# Fitting a nanobody to a Moraxella YdaS family helix-turn-helix protein

The surface this nanobody covers on its target, a YdaS family helix-turn-helix protein from Moraxella, is a patch of helices and adjoining loops that mixes hydrophobic, polar and charged side chains. All structures and binding outcomes here are computed, and nothing comes from an assay.

Target: MNYQEKYRQLSELFDTQQAMANALGCSQPLVWKLINGKVYMSAHIAIRAEYVTNGKFKAVDLCPRLAEIEKMKAPSGN

Starting nanobody: QVQLQESGGGLVQAGGSLRLSCAASRSKYKIKYMNWYRQPPGMQRELVATIFINGPTEYADSVKGRFTISRDRARNTVYLQMNSLKPEDTGVYYCNANIRLRGEVKLQQYWGQGTQVTVSS

This is the structural model for those sequences.
């Protein structure tokens, strides 16, 4: 799955980029960069996104680093 | 708060079709996505389908190609069209709304009471 497409889909759950930033505990410029494919989510932000969306968006699907770690382990509990 | 009411369940023969409806009460808060879950007899509730506020849909592999989730914004209602029904589809079907309330970081979940679907062989 394309990470940028995932970030855009996630953003539809918020009325503004600032609201998304507030919920994720980051800056609005970072949200803009995520949506525009300039950066990937850190693990911290990806885990926060999973929390705020009741697991609809999984951290392992939002953060390349977490996806890499998941491949090394038995099935995650999240 | 949002109240959800499912309808359209019943008894149907294998191979048949049903359309479930989930009517949501009016609210100033927009539903960000809706799910259908089902609980087969003696089993855990499982996700069946999702529709997001802007239209994208997702399905469990077991229902892909047979079930279609859709939305009528004017009636504030979500539907689950269930075709080619199998006895394995028997269970209680619940709709679930996920809403962003003002001042809340986490999406709030609301559930209907459920509607029974029974597929006879």
């Amino acid at each position: 799955m394309n990470y940028q497409e995932k970030y855009r889909q996630l953003s539809e759950l918020f009325d503004t980029q600032q609201a998304m930033a507030n919920a994720l505990g980051c800056s609005q410029p970072l949200v803009w960069k995520l949506i525009n494919g300039k950066v990937y989510m850190s693990a911290h932000i990806a885990i926060r996104a999973e929390y705020v969306t009741n697991g609809k968006f999984k951290a392992v699907d939002l953060c390349p680093r977490l996806a890499e770690i998941e491949k090394m382990k038995a099935p995650s509990g999240n | 708060q949002v109240q959800l009411q499912e309808s359209g369940g019943g008894l149907v023969q294998a191979g048949g079709s049903l359309r479930l409806s989930c009517a949501a009460s009016r609210s100033k808060y927009k539903i960000k996505y809706m799910n259908w879950y089902r609980q087969p007899p003696g089993m855990q509730r499982e996700l069946v389908a999702t529709i997001f506020i802007n239209g994208p849909t997702e399905y469990a592999d077991s229902v892909k190609g047979r079930f279609t989730i859709s939305r009528d914004r004017a009636r504030n209602t979500v539907y689950l069209q269930m075709n080619s029904l199998k006895p394995e589809d028997t269970g209680v079907y619940y709709c679930n709304a996920n809403i962003r309330l003002r001042g809340e970081v986490k999406l709030q979940q609301y559930w209907g009471q459920g509607t029974q679907v029974t597929v006879s062989s």

Numbering runs sequentially along each chain, without an antibody scheme. Each variant is built on the best design so far, the incumbent, and compared with it.

## CDR1, CDR2 and the CDR3 backbone

The first variant combines K32->F, N35->I and L107->F. Binder K32 lies against target L13 and forms a salt bridge with target D15, N35 hydrogen-bonds to target K56, and the L107 backbone bonds to target V52 and N54. With these mutations, the binder is predicted to hold the target far less firmly. No reliable pose emerges. Replacing polar partners with greasy side chains may be responsible, but the mutations cannot be judged separately.

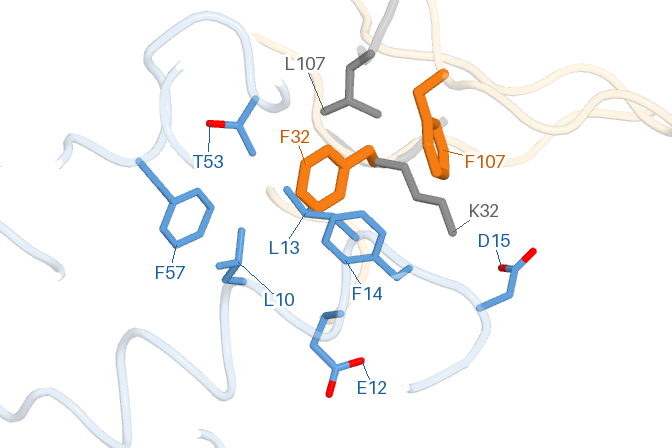
K32->F and L107->F overlaid on the earlier pose near target L13, D15 and T53, with old side chains gray, new ones orange and target residues blue. Dashes in these pictures mark polar contacts in a single prediction; a bond that most other predictions lack is treated as absent in the text.

Next come T50->Q and I53->N in CDR2, where T50 hydrogen-bonds to target K56 and I53 grazes target E12. In this variant, the modelled association is much weaker than in the incumbent. The binder cannot be placed with confidence; perhaps glutamine is too long for threonine's spot beside the lysine.

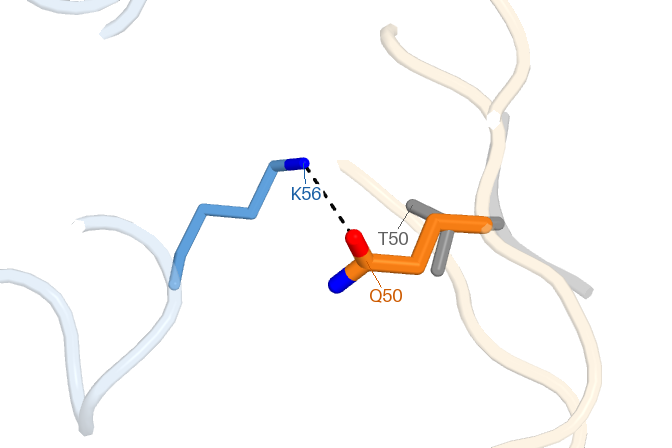
T50->Q beside target K56.

N35->Q lengthens a partner of target K56, while L107->I reshapes the residue whose backbone meets target V52 and N54. Versus the incumbent, this variant is predicted to be the weaker binder. I107 keeps the backbone bonds, but Q35 hardly reaches the lysine, and binder N98 and Q109 lose their contacts with target N54. A new salt bridge from binder E58 to target K56 apparently does not compensate.

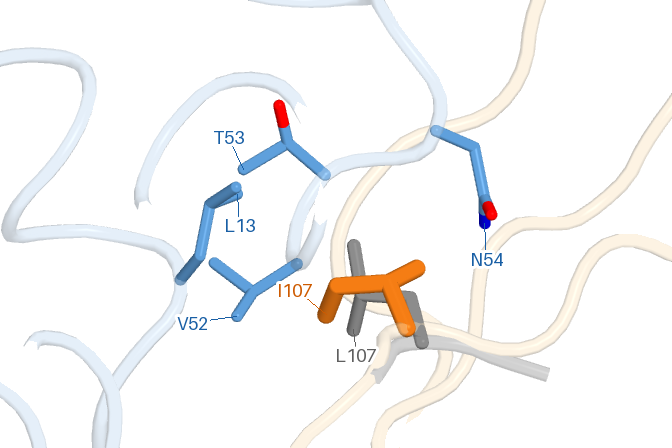
L107->I with target V52, T53 and N54.

F52->W enlarges the binder ring resting on target K56 and F57, and L107->D puts a charge where the backbone pairs with target V52. Introduced into this binder, the pair is a large setback for computed binding. There is no dependable pose, so crowding by tryptophan and the cost of burying aspartate remain guesses.

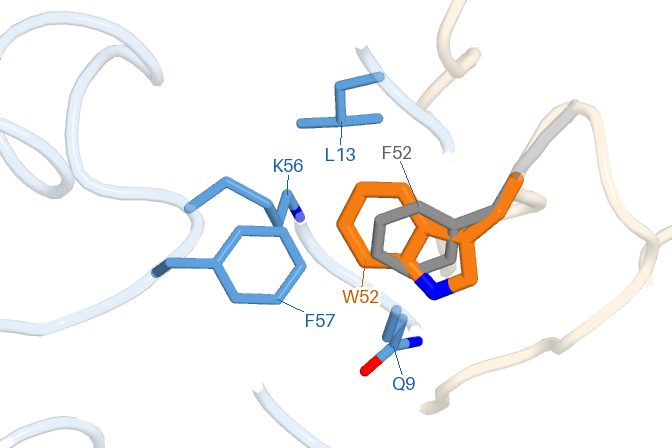
F52->W overlaid on the earlier pose near target K56 and F57.

Another variant carries Y33->W, N54->P and Q109->K. Binder Y33 touches target L13 and K56 and hydrogen-bonds to the target T53 backbone; binder N54 meets target E12, and Q109 meets target N54. In the computational screen, the combination is predicted to weaken binding sharply. The complex is unresolved, possibly because the larger ring fits poorly or proline distorts CDR2.

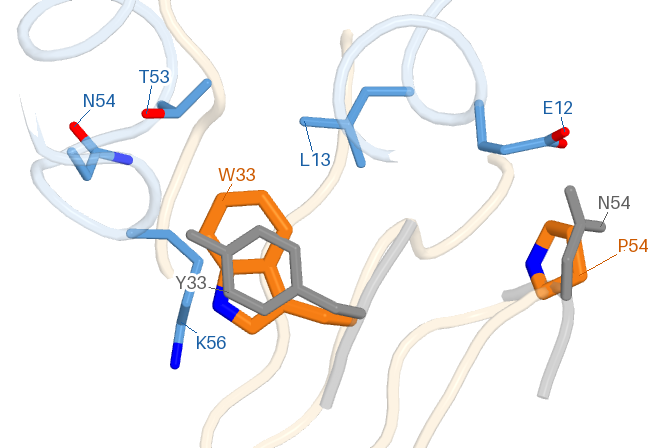
Binder Y33->W and N54->P near target E12, L13, T53 and K56.

## Around the target's first helix and K56

Now take F52->L and P56->R. Binder F52 covers target K56 and F57, while P56 only brushes target Q9. Incorporating both is expected to boost affinity, and this becomes the incumbent. L52 keeps just the lysine contact, and R56 settles against target Q9, plausibly thanks to its longer reach. Target K56 trades its hydrogen bonds with binder N35 and T50 for a salt bridge with E58, and binder K106 bonds to the target Y51 backbone.

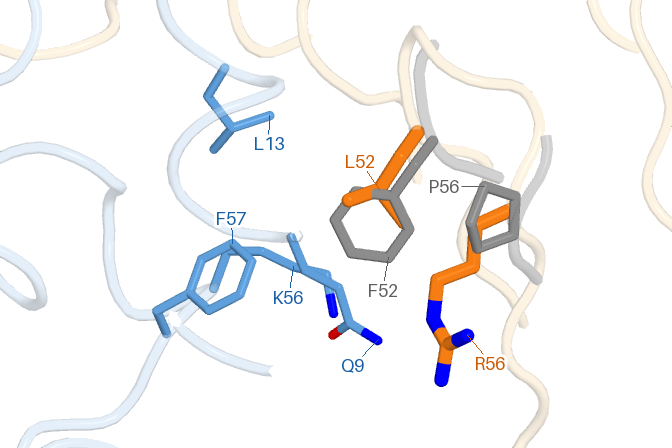
F52->L and P56->R with target Q9, K56 and F57.

K32->R, Y33->R and R56->K alter, respectively, the binder's contacts with target L13 and D15, with T53 and K56, and with Q9. With these mutations, the modelled grip is far looser. No credible pose is found. One suspect is binder R33, which would put a positive charge beside target K56.

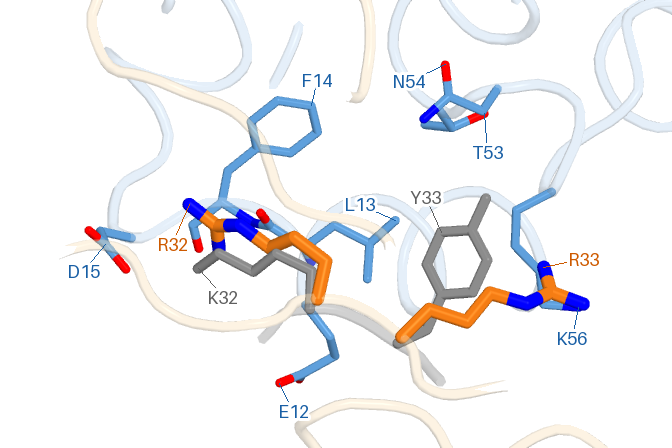
Y33->R and K32->R overlaid on the earlier pose near target L13, D15 and K56.

The next set is E58->Q, R100->H and L107->P. Binder E58 pairs with target K56, R100 touches target F14 and bonds to the L13 backbone, and L107 makes backbone bonds to target V52 and N54. In this variant, predicted binding is much weaker than in the incumbent. Its placement is uncertain, but proline lacks a backbone NH and could disrupt the pairing with target V52.

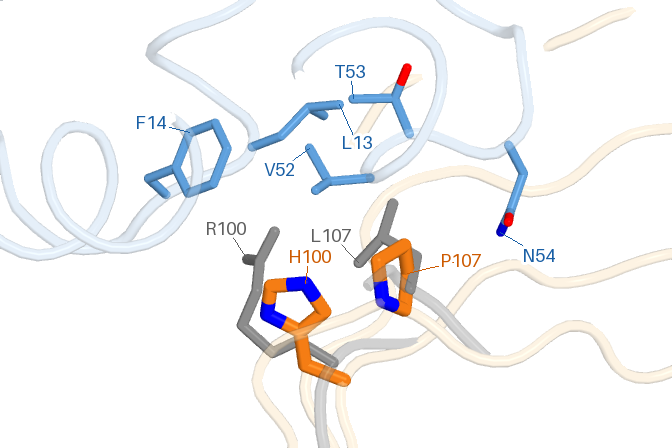
L107->P and R100->H overlaid on the earlier pose near target F14, V52 and N54.

Binder N54->R changes a residue lying against target E12, and N98->E changes a hydrogen-bond partner of target N54. Versus the incumbent, this is computed to be the far weaker binder. No trustworthy contacts are available to explain it, though a charged, longer side chain may suit position 98 poorly.

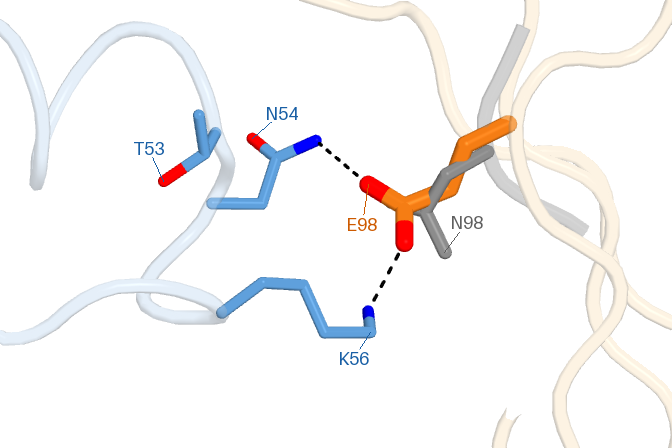
N98->E near target T53, N54 and K56.

Then come K32->R, L52->F and N54->G, at binder residues touching target L13 and D15, K56, and E12, respectively. Together they are a predicted improvement for binding, and all are carried forward. R32 keeps the salt bridge, F52 rests on target K56, and G54 makes no lasting contact. Binder K30 now also pairs with target D15, while N35 and T50 reclaim target K56 from E58. Glycine may let the loops settle differently, although its effect is not isolated.

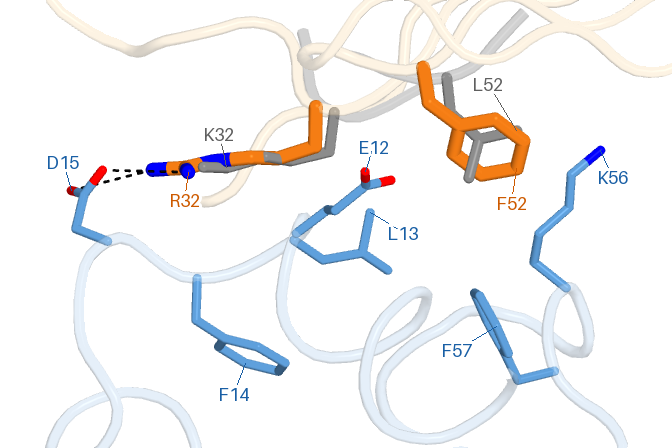
K32->R and L52->F with target L13, D15, K56 and F57.

R32->K, N35->L and R56->N change the binder's partners for target D15, K56 and Q9, respectively. The calculation predicts that they weaken binding. K32 retains its salt bridge, but binder K30 loses its own, and L35 and N56 only skim the target. The likely cost is this thinning of contacts, including a hydrogen bond that leucine's side chain cannot make.

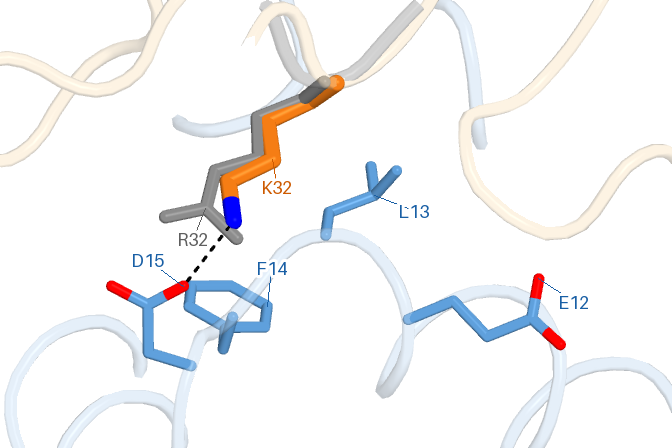
R32->K beside target L13 and D15.

## The target surface from L13 to Y51 and V52

Consider I53->L with K106->D. Binder I53 sits against target E12, and K106 lies across target Y51, V52 and N54. Incorporating the pair is expected to reduce affinity greatly. L53 has no consistent contact, and D106 scarcely reaches target Y51 and V52. Lysine's long hydrocarbon stem probably supplies packing that short, charged aspartate cannot.

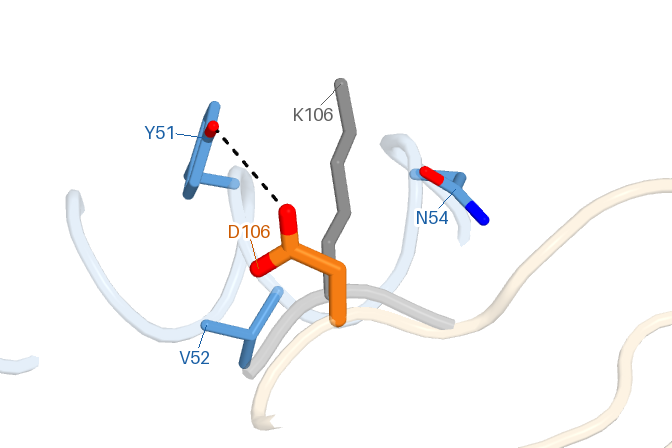
K106->D with target Y51, V52 and N54.

R32->G removes the side chain meeting target L13 and D15, and I53->P replaces the one against target E12. With both, the binder is predicted to hold the target about as firmly, so the incumbent stays. G32 loses the salt bridge, but P53 nestles against target L13, and binder R100 and K106 gain hydrogen bonds to the target L13 backbone and target N54. These gains may offset the loss, suggesting that the salt bridge is dispensable in this setting.

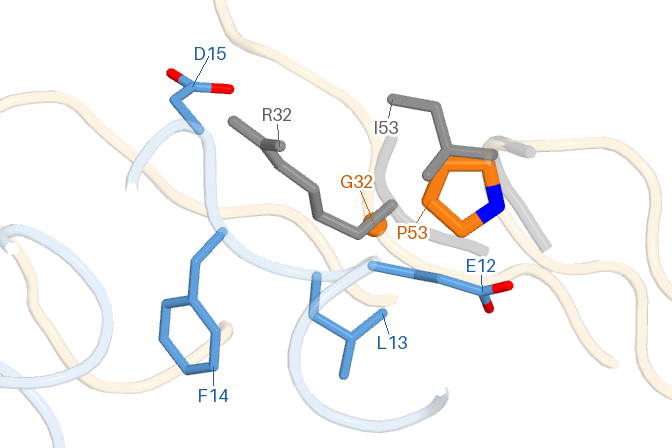
R32->G and I53->P near target E12, L13 and D15.

Within CDR1, R32->Q, Y33->E and N35->S replace the partner of target D15, the ring against target L13 and K56, and a hydrogen-bond partner of that lysine. In this variant, the computed interaction is far weaker than in the incumbent. No clear pose results. Since position 32 can tolerate glycine, losing the ring or shortening N35 seems the likelier cause.

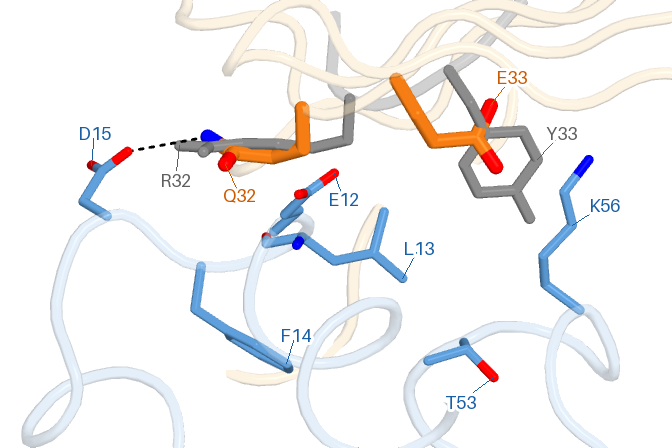
R32->Q and Y33->E near target L13, D15 and K56.

Y33->F removes the hydroxyl from that ring, which bonds to the target T53 backbone, while Q108->R changes a binder residue with no stable target contact. Versus the incumbent, this variant is predicted to be the stronger binder, and it takes over. F33 still lies against target L13 and K56, and R108 makes no steady contact either. The ring seems to matter more than its hydrogen bond, but the contacts do not explain the gain.

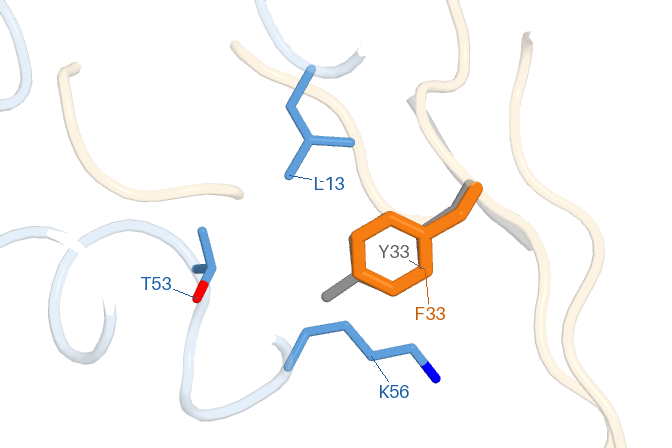
Y33->F with target L13, T53 and K56.

## CDR3 and the target's F14, A23 and N54

In CDR3, I99->V, R100->L and V105->T arrive together. Binder I99 has no persistent target contact, R100 meets target F14 and the L13 backbone, and V105 touches target A23 and V52. Introduced into this binder, they improve modelled binding and are all kept. V99 stays out of contact, L100 rests on target F14, and T105 retains target A23 while hydrogen-bonding to target R48. Binder N98 and Q109 engage target N54, and K106 bonds to the target Y51 backbone. Plausibly, leucine suits the phenyl ring, while threonine adds a hydroxyl within valine's shape.

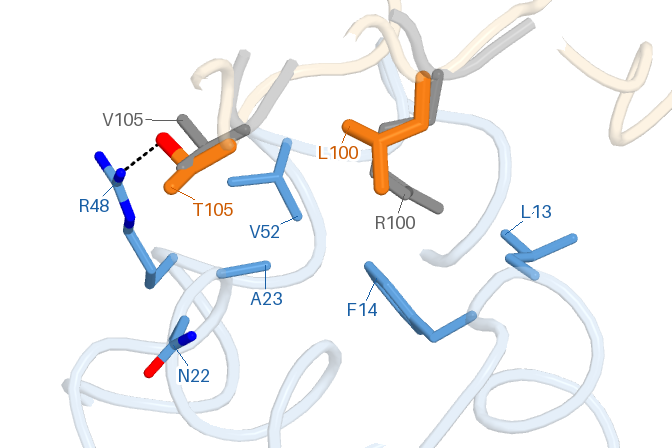
V105->T and R100->L with target F14, A23 and R48.

R32->N, I53->L and N98->L alter the binder's contacts with target L13 and D15, its light touch on target E12, and a hydrogen bond to target N54. In the screen, they are predicted to weaken binding severely. No convincing pose remains, but leucine's inability to replace the N98 hydrogen bond is a reasonable suspect.

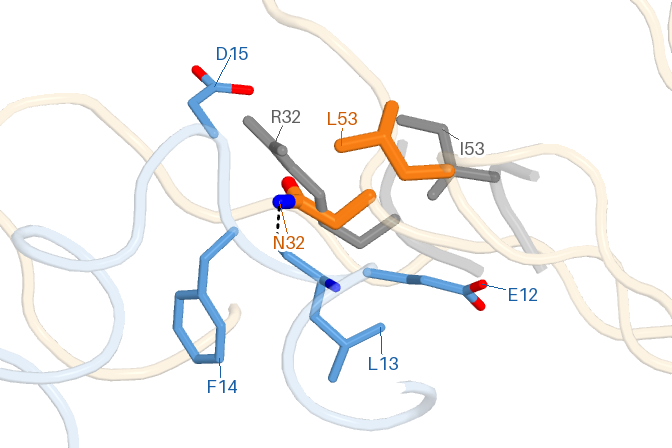
R32->N and I53->L near target E12, L13 and D15.

## The whole interface

The best design carries K32->R, Y33->F, N54->G, P56->R, I99->V, R100->L, V105->T and Q108->R. It is predicted to bind far better than the starting nanobody, with a confidently modelled interface.

Final sequence: QVQLQESGGGLVQAGGSLRLSCAASRSKYKIRFMNWYRQPPGMQRELVATIFIGGRTEYADSVKGRFTISRDRARNTVYLQMNSLKPEDTGVYYCNANVLLRGETKLRQYWGQGTQVTVSS

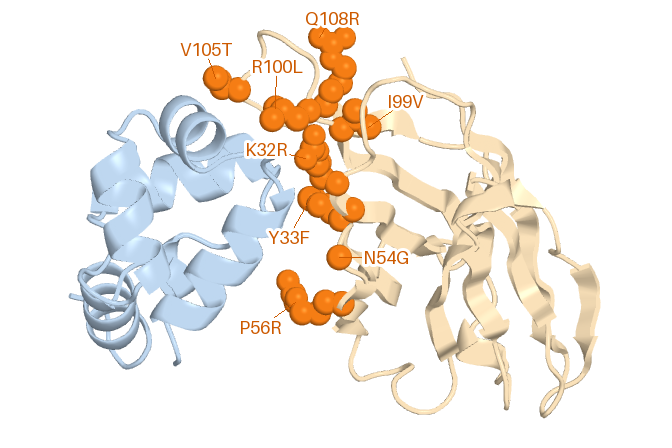
The final complex, with the target pale blue, the binder pale orange and side chains that differ from the start as orange spheres.

Because mutations always came in groups, preferences at single positions are inferences. The predictions favor moderately sized hydrophobic side chains on the binder: F33 against target L13 and K56, phenylalanine or leucine at 52 against target K56, and L100 on target F14. Around these they favor compact, neutral hydrogen-bonding residues, with N35 and T50 for target K56, N98 for target N54, and T105 for target R48.

Long basic side chains suit the remaining contacts: binder K106 across target Y51 and V52, R56 at target Q9, and K30 and R32 beside target D15, although position 32 has some latitude. The predictions also favor keeping binder L107, whose backbone pairs with target V52.

The changes to avoid, judging by the variants predicted to bind worse, are tryptophan at binder positions 33 or 52, charge at 33, aspartate at 106, and the replacement of N35, N98 or L107.